The starting design was an antibody Fv set against the HicB-like antitoxin of toxin-antitoxin system domain-containing protein from Pseudomonadota, with loops from both chains touching it. A structure prediction model supplied every structure and binding outcome described here; none was measured.

Target sequence: MRYAIVIERAGNNFSGYVPDLPGCVATGATVEETETELLSAIQFHLEGLREDGVAAPAAESIVEYVFVPAQPCAPGDAPQAARP

Starting design: VH: QVQLQESGPGLVKPSETLSLTCTVSGGSISNGIIYWGWIRQPPGKGLEWIGSINFNGKTYYNPSLKSRVTISVDTSKNQFSLKMNSMTAADTAVYYCARASPLIGENSKHYVTFYIDYWGQGTLVTVSS VL: QSALTQPPSVSGAPGQRVAISCTGSSAYIGPRSAVHWYQQLPRTAPKLLIYGNSNRPSGVPDRFSGSQSGTSASLVITGLQPEDEADYFCQSWGYRNNVFVFGTGTKVTVL

Predicted structure:
Amino acid sequence: MRYAIVIERAGNNFSGYVPDLPGCVATGATVEETETELLSAIQFHLEGLREDGVAAPAAESIVEYVFVPAQPCAPGDAPQAARP
Amino acid sequence: QVQLQESGPGLVKPSETLSLTCTVSGGSISNGIIYWGWIRQPPGKGLEWIGSINFNGKTYYNPSLKSRVTISVDTSKNQFSLKMNSMTAADTAVYYCARASPLIGENSKHYVTFYIDYWGQGTLVTVSS
Amino acid sequence: QSALTQPPSVSGAPGQRVAISCTGSSAYIGPRSAVHWYQQLPRTAPKLLIYGNSNRPSGVPDRFSGSQSGTSASLVITGLQPEDEADYFCQSWGYRNNVFVFGTGTKVTVL
């Protein structure tokens, strides 16, 4: 079973959450550590549901990267010339 | 700091629909771990959770109220809203909006819980003809 | 029947210790969840007092403490002061059905 996860920078560390499991969160010093802790949090959450006889929520969320074309410069911006 | 402010009518006639809006300032409503909630308190009585919503529009409702409650979010206005149909005198209460955060444990301790870190000031809604 | 039950009232003299219980079922109080506490001063909105069973947010005096054991949680106020006269609510999250539940509330009176 696969759940989407989202990991964000949080000051000097990272935080992660699971869109389909409200309240399932973790932190870590690196992205890899946060992913590992988040897997542990997911397993903990699902174990609790299993103990209560509750079905695991469906993994319905899809997280994607999209390309966003560059935006025109805002008025007043002065781009610095590049050098060879 | 995050601040929450309820707005809407203070008087609603029986059988009509309550419509309230919560405006969030000092922070973005677009936060993946946060839920935004509505809670009410009849005068002199306890707190009752109505429902909550995240920035993607996922909602959870109090089962006893679910048939007549709709919560919505408008991320472009940094607002979320409550509609409650078929109001009666029993619905007279102070209505609060709230921000709910999950608990992040330390040292690999995990929790599955939410707490309310910010409350609005509340708005009294009276249901009377 | 409320999912979380508190005594309706407790009282103490200034300087004394009072304790407020919050009892529920394993659906709401247990090893995977936590109990949170709110203070509601007269005619004001509630504010967060304790979260995660025992953590105090910045600005909450250390005379407030919380604990959880089994299907019960407790809020303790030591060195009771007149400004502590308020209503106190416990709260938890039911992760199997994604609901917030509040306790029945306790009025603390300072004698």

Numbering is sequential along each chain. Binder residues are marked heavy or light, and all others belong to the target.

Heavy Tyr35, Tyr60 and Phe114 and light Trp93 gathered around the target's loop residue Pro22. Heavy Ile33, Pro102 and Ile104 covered the strands carrying Tyr17, Val25 and Thr27. Heavy Ser108, His110 and Val112 followed the target's helix from Glu37 to His45, while light Arg32, Tyr95 and Arg96 extended the contact to Val54. Each round edited the incumbent, the best design so far.

Round 1 combined heavy p.Phe114Ser with light p.Tyr95Phe and ranked far lower. In CDR-H3, heavy Phe114 had packed against Pro22 and Gly23, whereas serine made no lasting contact. In CDR-L3, light Phe95 still lay against Gly48 and Leu49 but, lacking a hydroxyl, lost the hydrogen bonds to Asp52 and the Gly48 backbone. Either loss could have contributed.

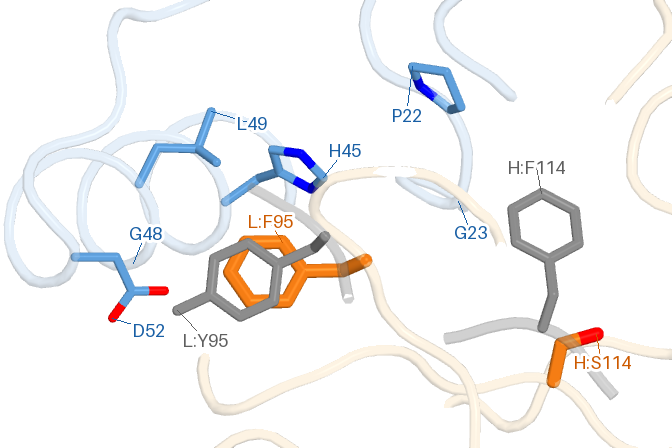
Light p.Tyr95Phe and heavy p.Phe114Ser are shown with target Pro22, Gly23, Gly48 and Asp52, with old side chains gray, new ones orange and target residues blue. Here and below, any dashes link polar atoms that lie close in one sampled model; only those that persist from model to model count as bonds in the text.

Round 2 made heavy p.His110Phe and p.Thr113Gly, both in CDR-H3, and was predicted to weaken binding. Heavy His110 had hydrogen-bonded to Ser40 and packed against Ser40, Ala41 and Phe44. Phenylalanine, with no polar ring atoms, only grazed Phe44. Heavy Thr113 had made no regular contact, although glycine there may have loosened the loop.

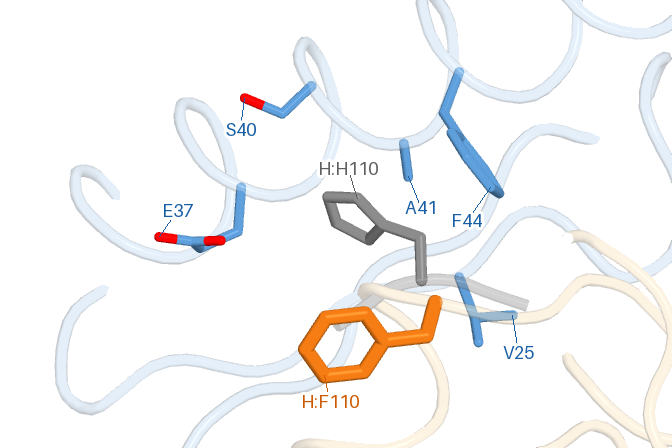
Heavy p.His110Phe is shown beside target Ser40, Ala41 and Phe44.

In round 3, heavy p.Tyr35Phe with p.Thr113Gly was inferior by the score. The CDR-H1 ring at heavy 35 still met Pro22, but the unedited heavy His110 lost its hold on Ser40 and Ala41. The glycine might have unsettled CDR-H3, though it was never tested alone.

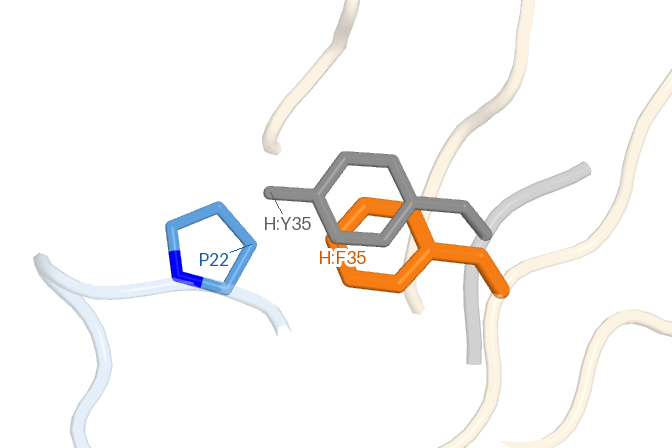
Heavy p.Tyr35Phe is shown against target Pro22.

Round 4 paired heavy p.Gly32Leu with light p.Tyr95Asp and ranked lower. The CDR-H1 leucine added packing against Glu8 and Tyr17. The aspartate, however, touched only His45, giving up the tyrosine's contacts with Gly48, Leu49 and Asp52, and light Arg32 lost its salt bridge to Glu47. A short acidic side chain probably suited this acidic stretch of helix poorly.

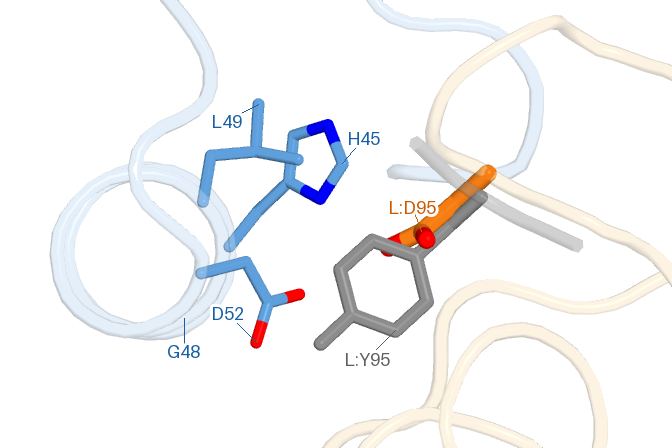
Light p.Tyr95Asp is shown near target His45, Gly48, Leu49 and Asp52.

Light p.Arg96Lys, in round 5, left the ranking essentially unchanged. Lysine kept the CDR-L3 arginine's packing against Asp52 and Val54, reached Leu49 and formed a salt bridge with Asp52, while heavy Val112 slipped off Phe44. Either long, basic residue apparently served, and the incumbent stayed.

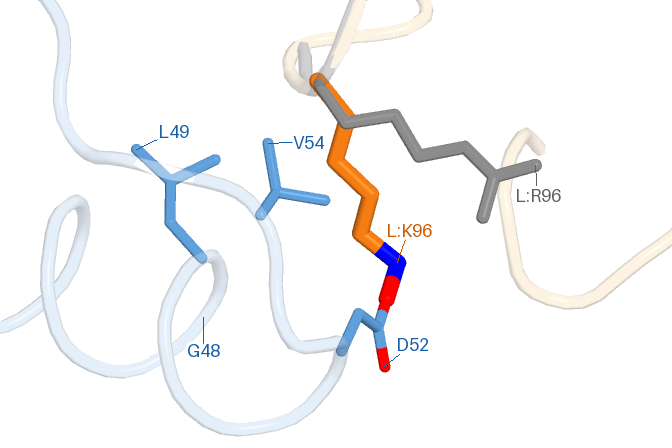
Light p.Arg96Lys is shown with target Leu49, Asp52 and Val54.

Round 6 introduced heavy p.Tyr60Phe and light p.Arg32Asn, and predicted binding weakened. The CDR-H2 ring at heavy 60 remained on Pro22. In CDR-L1, light Arg32 had formed salt bridges with Glu47 and Glu51 and a hydrogen bond to the Phe44 backbone. The shorter, neutral asparagine kept only packing against Phe44, making lost charge pairing the likelier cause.

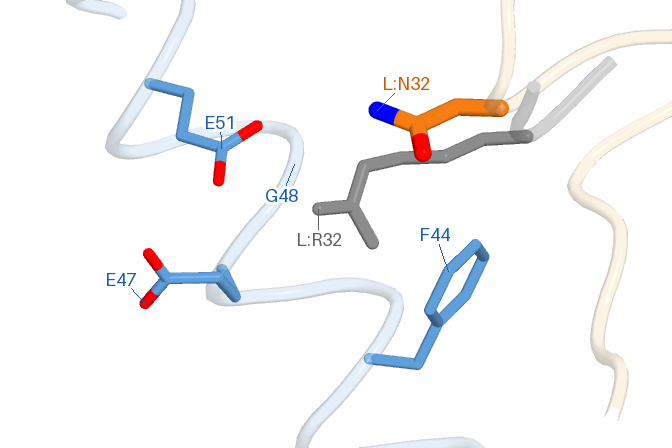
Light p.Arg32Asn is shown with target Phe44, Glu47 and Glu51.

Heavy p.Phe114Ile and light p.Arg96Ile together ranked lower in round 7. Heavy Ile114 reached Gly23 but not Pro22, and heavy Tyr35 also left that proline. Light Ile96 preserved the packing against Asp52 and Val54 without the positive charge. Both substitutes tried at heavy 114 had lost Pro22, suggesting that a flat aromatic face fitted this loop better.

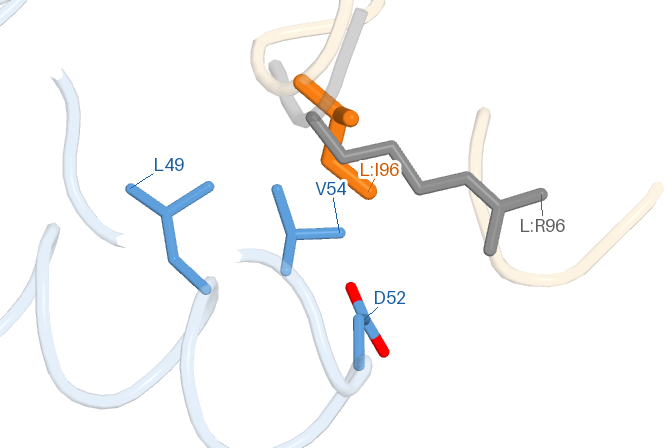
Light p.Arg96Ile is shown beside target Leu49, Asp52 and Val54.

Round 8 brought heavy p.Ile104Tyr and light p.Ser33Thr, which were predicted to strengthen binding. The CDR-H3 isoleucine had touched Val25 and Thr27; tyrosine also covered Ser15 and Ala26 and hydrogen-bonded to Ser15. The heavy Gly32 backbone gained a hydrogen bond to Tyr17. Neither residue at light 33 made lasting contact, so broader coverage of the strands was a plausible, though unisolated, explanation. Both edits entered the incumbent.

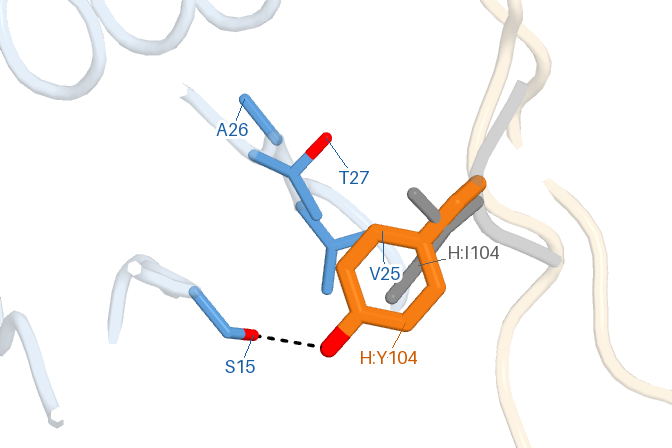
Heavy p.Ile104Tyr is shown over target Ser15, Val25, Ala26 and Thr27.

The edits of round 9, heavy p.Tyr60Trp and p.Tyr104Arg, scored as inferior. Tryptophan maintained the contact with Pro22, but arginine retained only Thr27, and the bond from heavy Gly32 to Tyr17 disappeared. A flexible, charged side chain seemed a poor replacement for a ring on this uncharged surface.

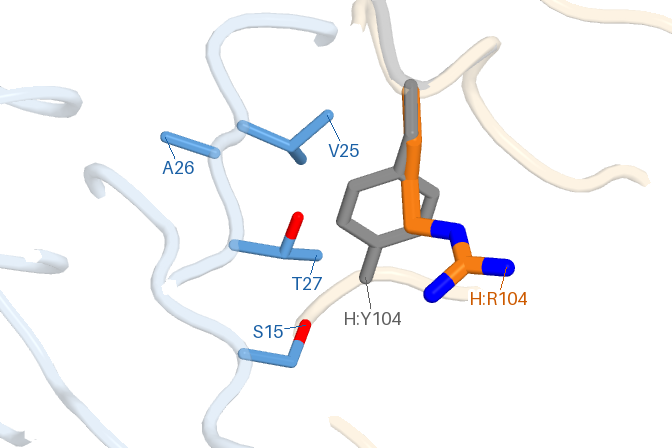
Heavy p.Tyr104Arg is shown with target Ser15, Val25, Ala26 and Thr27.

Round 10 tested heavy p.Leu103Phe alone and ranked level with the incumbent. Both side chains merely brushed Val25, so the added ring in CDR-H3 apparently found little to cover. Heavy Pro102 lost its packing against Gly23, and the edit was not kept.

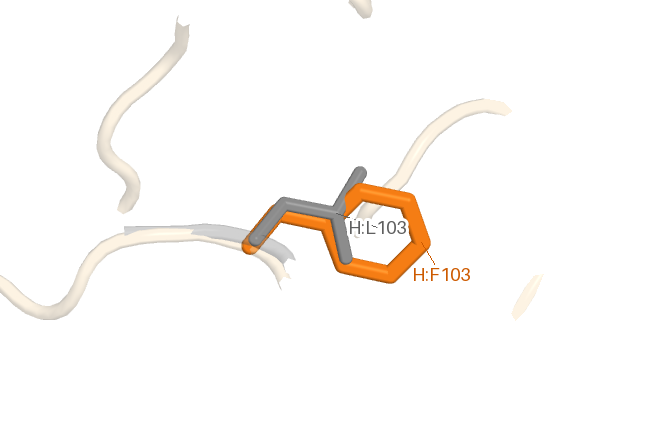
Heavy p.Leu103Phe is shown with no target residue near enough to draw.

In round 11, heavy p.Val112Ser with light p.Trp93Tyr was superior by the score. Valine had packed against Phe44 and His45; serine gave up Phe44 but hydrogen-bonded to His45, which light Tyr95 now touched too. In CDR-L3, light 93 by then only skimmed Pro22, with either ring. A small polar partner may have suited the histidine, although the edits' shares were not separated. Both were carried forward.

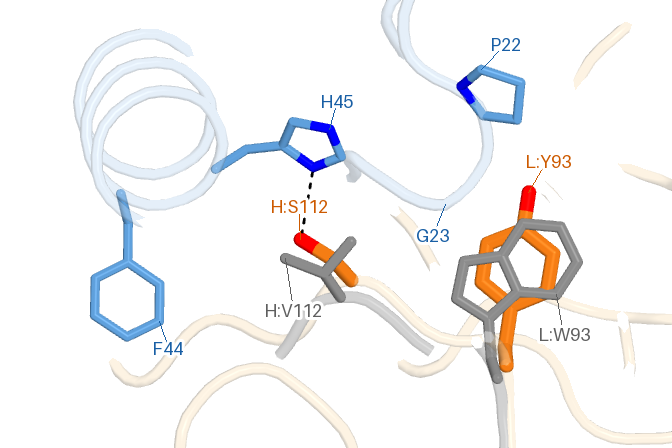
Heavy p.Val112Ser and light p.Trp93Tyr are shown with target Pro22, Phe44 and His45.

Round 12, light p.Tyr93His with p.Arg96Thr, ranked lower. Histidine lost even the faint contact with Pro22. Threonine packed against Leu49, Asp52 and Val54, and light Tyr95 gained a hydrogen bond to Asp52, but heavy Pro102 and Ser112 lost packing against Gly23 and His45, respectively. These mixed changes gave no clear explanation, though light 96 had again lost its charge.

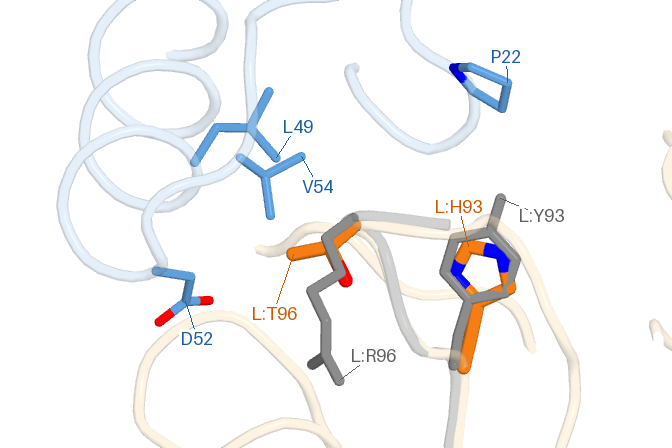
Light p.Arg96Thr and p.Tyr93His are shown near target Pro22, Leu49, Asp52 and Val54.

Round 13 joined heavy p.His110Glu to light p.Tyr93Phe and was predicted to weaken binding greatly. Light Phe93 skimmed Pro22 as before. Glutamate forfeited the histidine's contacts with Ser40 and Ala41 and hardly reached Phe44. The hydrogen bonds from heavy Ser108 to Glu37 and heavy Tyr104 to Ser15 also broke. As in round 2, the histidine's fit was lost, perhaps compounded here by repulsion from Glu37.

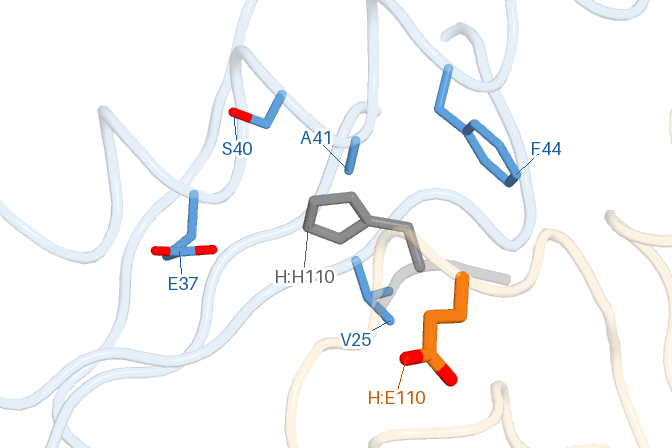
Heavy p.His110Glu is shown with target Glu37, Ser40, Ala41 and Phe44.

The single edit of round 14, heavy p.Ile33Pro, ranked higher and was adopted. Proline packed against Tyr17 as isoleucine had, while heavy Tyr104 lost its hydrogen bond to Ser15 and heavy His110 its packing against Phe44. The contacts did not explain the gain; proline's restricted backbone may have steadied CDR-H1.

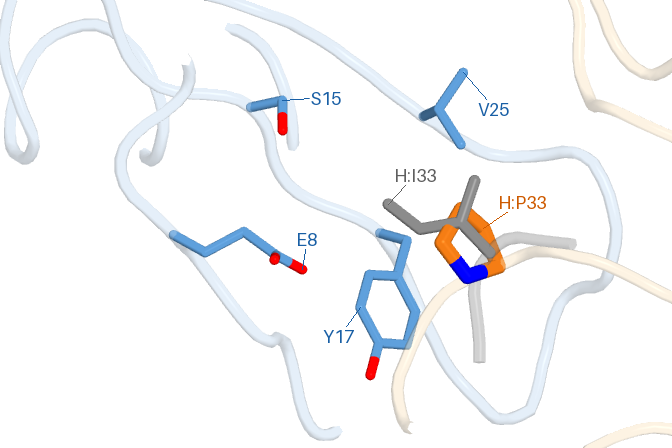
Heavy p.Ile33Pro is shown with target Ser15, Tyr17 and Val25.

Heavy p.Tyr104Phe made no appreciable difference to predicted binding in round 15. Phenylalanine covered Ser15, Val25, Ala26 and Thr27 just as tyrosine did, implying that the ring mattered more than its hydroxyl. The incumbent kept tyrosine.

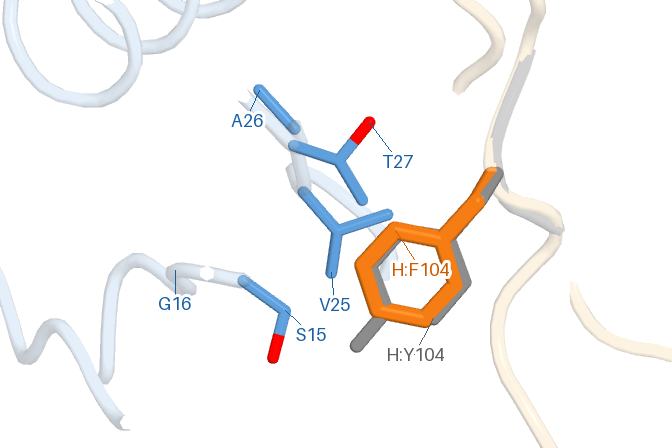
Heavy p.Tyr104Phe is shown over target Ser15, Val25, Ala26 and Thr27.

Round 16 applied heavy p.Pro33Gly and p.Ser112Gly and was markedly inferior by the score. Heavy Gly33 scarcely met Tyr17, heavy Gly112 lost His45, and light Tyr95 stopped packing against His45 and Gly48. The glycines removed contact surface and probably made both loops more mobile.

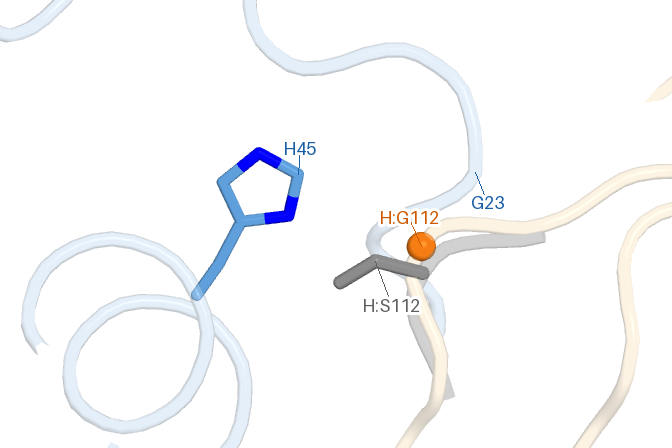
Heavy p.Ser112Gly is shown near target Gly23 and His45.

Round 17 restored two starting residues through heavy p.Pro33Ile and p.Ser112Val, and ranked lower. Isoleucine still met Tyr17. Valine regained Phe44 but could not hydrogen-bond to His45, and light Tyr95 left that histidine too. The result agreed with round 14's preference for proline without isolating the serine's contribution.

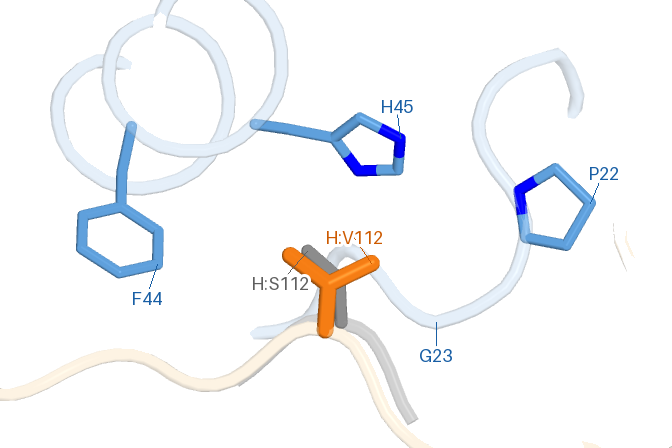
Heavy p.Ser112Val is shown beside target Phe44 and His45.

In round 18, light p.Pro31Gln with p.Tyr95Phe ranked about even, and neither was kept. Light 31, in CDR-L1, only grazed Phe44 either way. Light Phe95 lost the hydrogen bonds to Gly48 and Asp52 but kept packing against His45, Gly48 and Leu49. The hydroxyl thus appeared dispensable here, which pointed to heavy p.Phe114Ser as the likelier source of the large drop in round 1.

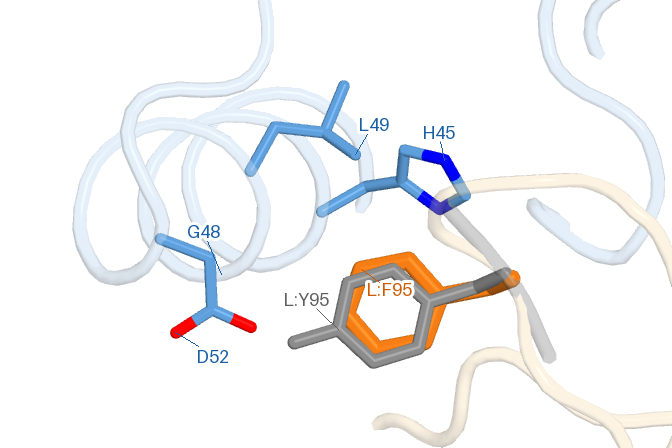
Light p.Tyr95Phe is shown with target His45, Gly48, Leu49 and Asp52.

The best design was the one from round 14, carrying heavy p.Ile33Pro, p.Ile104Tyr and p.Val112Ser and light p.Ser33Thr and p.Trp93Tyr. It ranked far higher than the start, and its interface was predicted with confidence.

Final design: VH: QVQLQESGPGLVKPSETLSLTCTVSGGSISNGPIYWGWIRQPPGKGLEWIGSINFNGKTYYNPSLKSRVTISVDTSKNQFSLKMNSMTAADTAVYYCARASPLYGENSKHYSTFYIDYWGQGTLVTVSS VL: QSALTQPPSVSGAPGQRVAISCTGSSAYIGPRTAVHWYQQLPRTAPKLLIYGNSNRPSGVPDRFSGSQSGTSASLVITGLQPEDEADYFCQSYGYRNNVFVFGTGTKVTVL

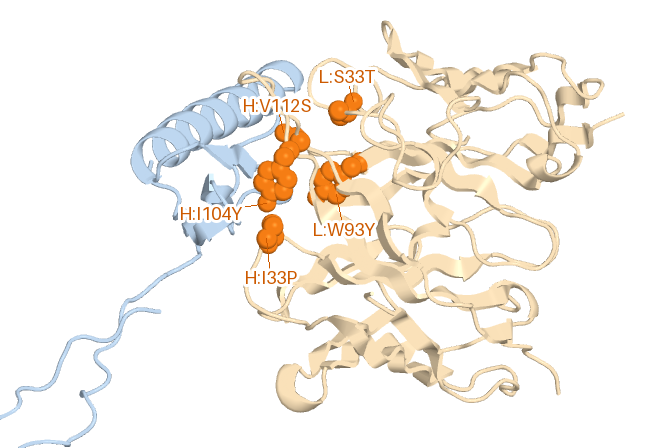
The whole final complex is shown with the target pale blue, the binder pale orange and side chains that differ from the start as orange spheres.

On the target's strands and adjoining loop, the predictions favored rings: proline at heavy 33 against Tyr17, tyrosine or phenylalanine at heavy 104 across Ser15 and Val25 to Thr27, and phenylalanine at heavy 114 on Pro22 and Gly23, supported by the tyrosines at heavy 35 and 60. Along the helix they favored polar partners, with heavy Ser108 at Glu37, heavy His110 at Ser40 and heavy Ser112 at His45. The helix's acidic end was best matched by light Arg32 between Glu47 and Glu51, an aromatic ring at light 95 over Gly48 and Leu49, and arginine or lysine at light 96.

Though mostly drawn from paired edits, the predictions argued against acidic residues facing the helix, removing either positive charge, replacing heavy His110, giving up the rings at heavy 104 or 114, and placing glycine at heavy 33, 112 or 113.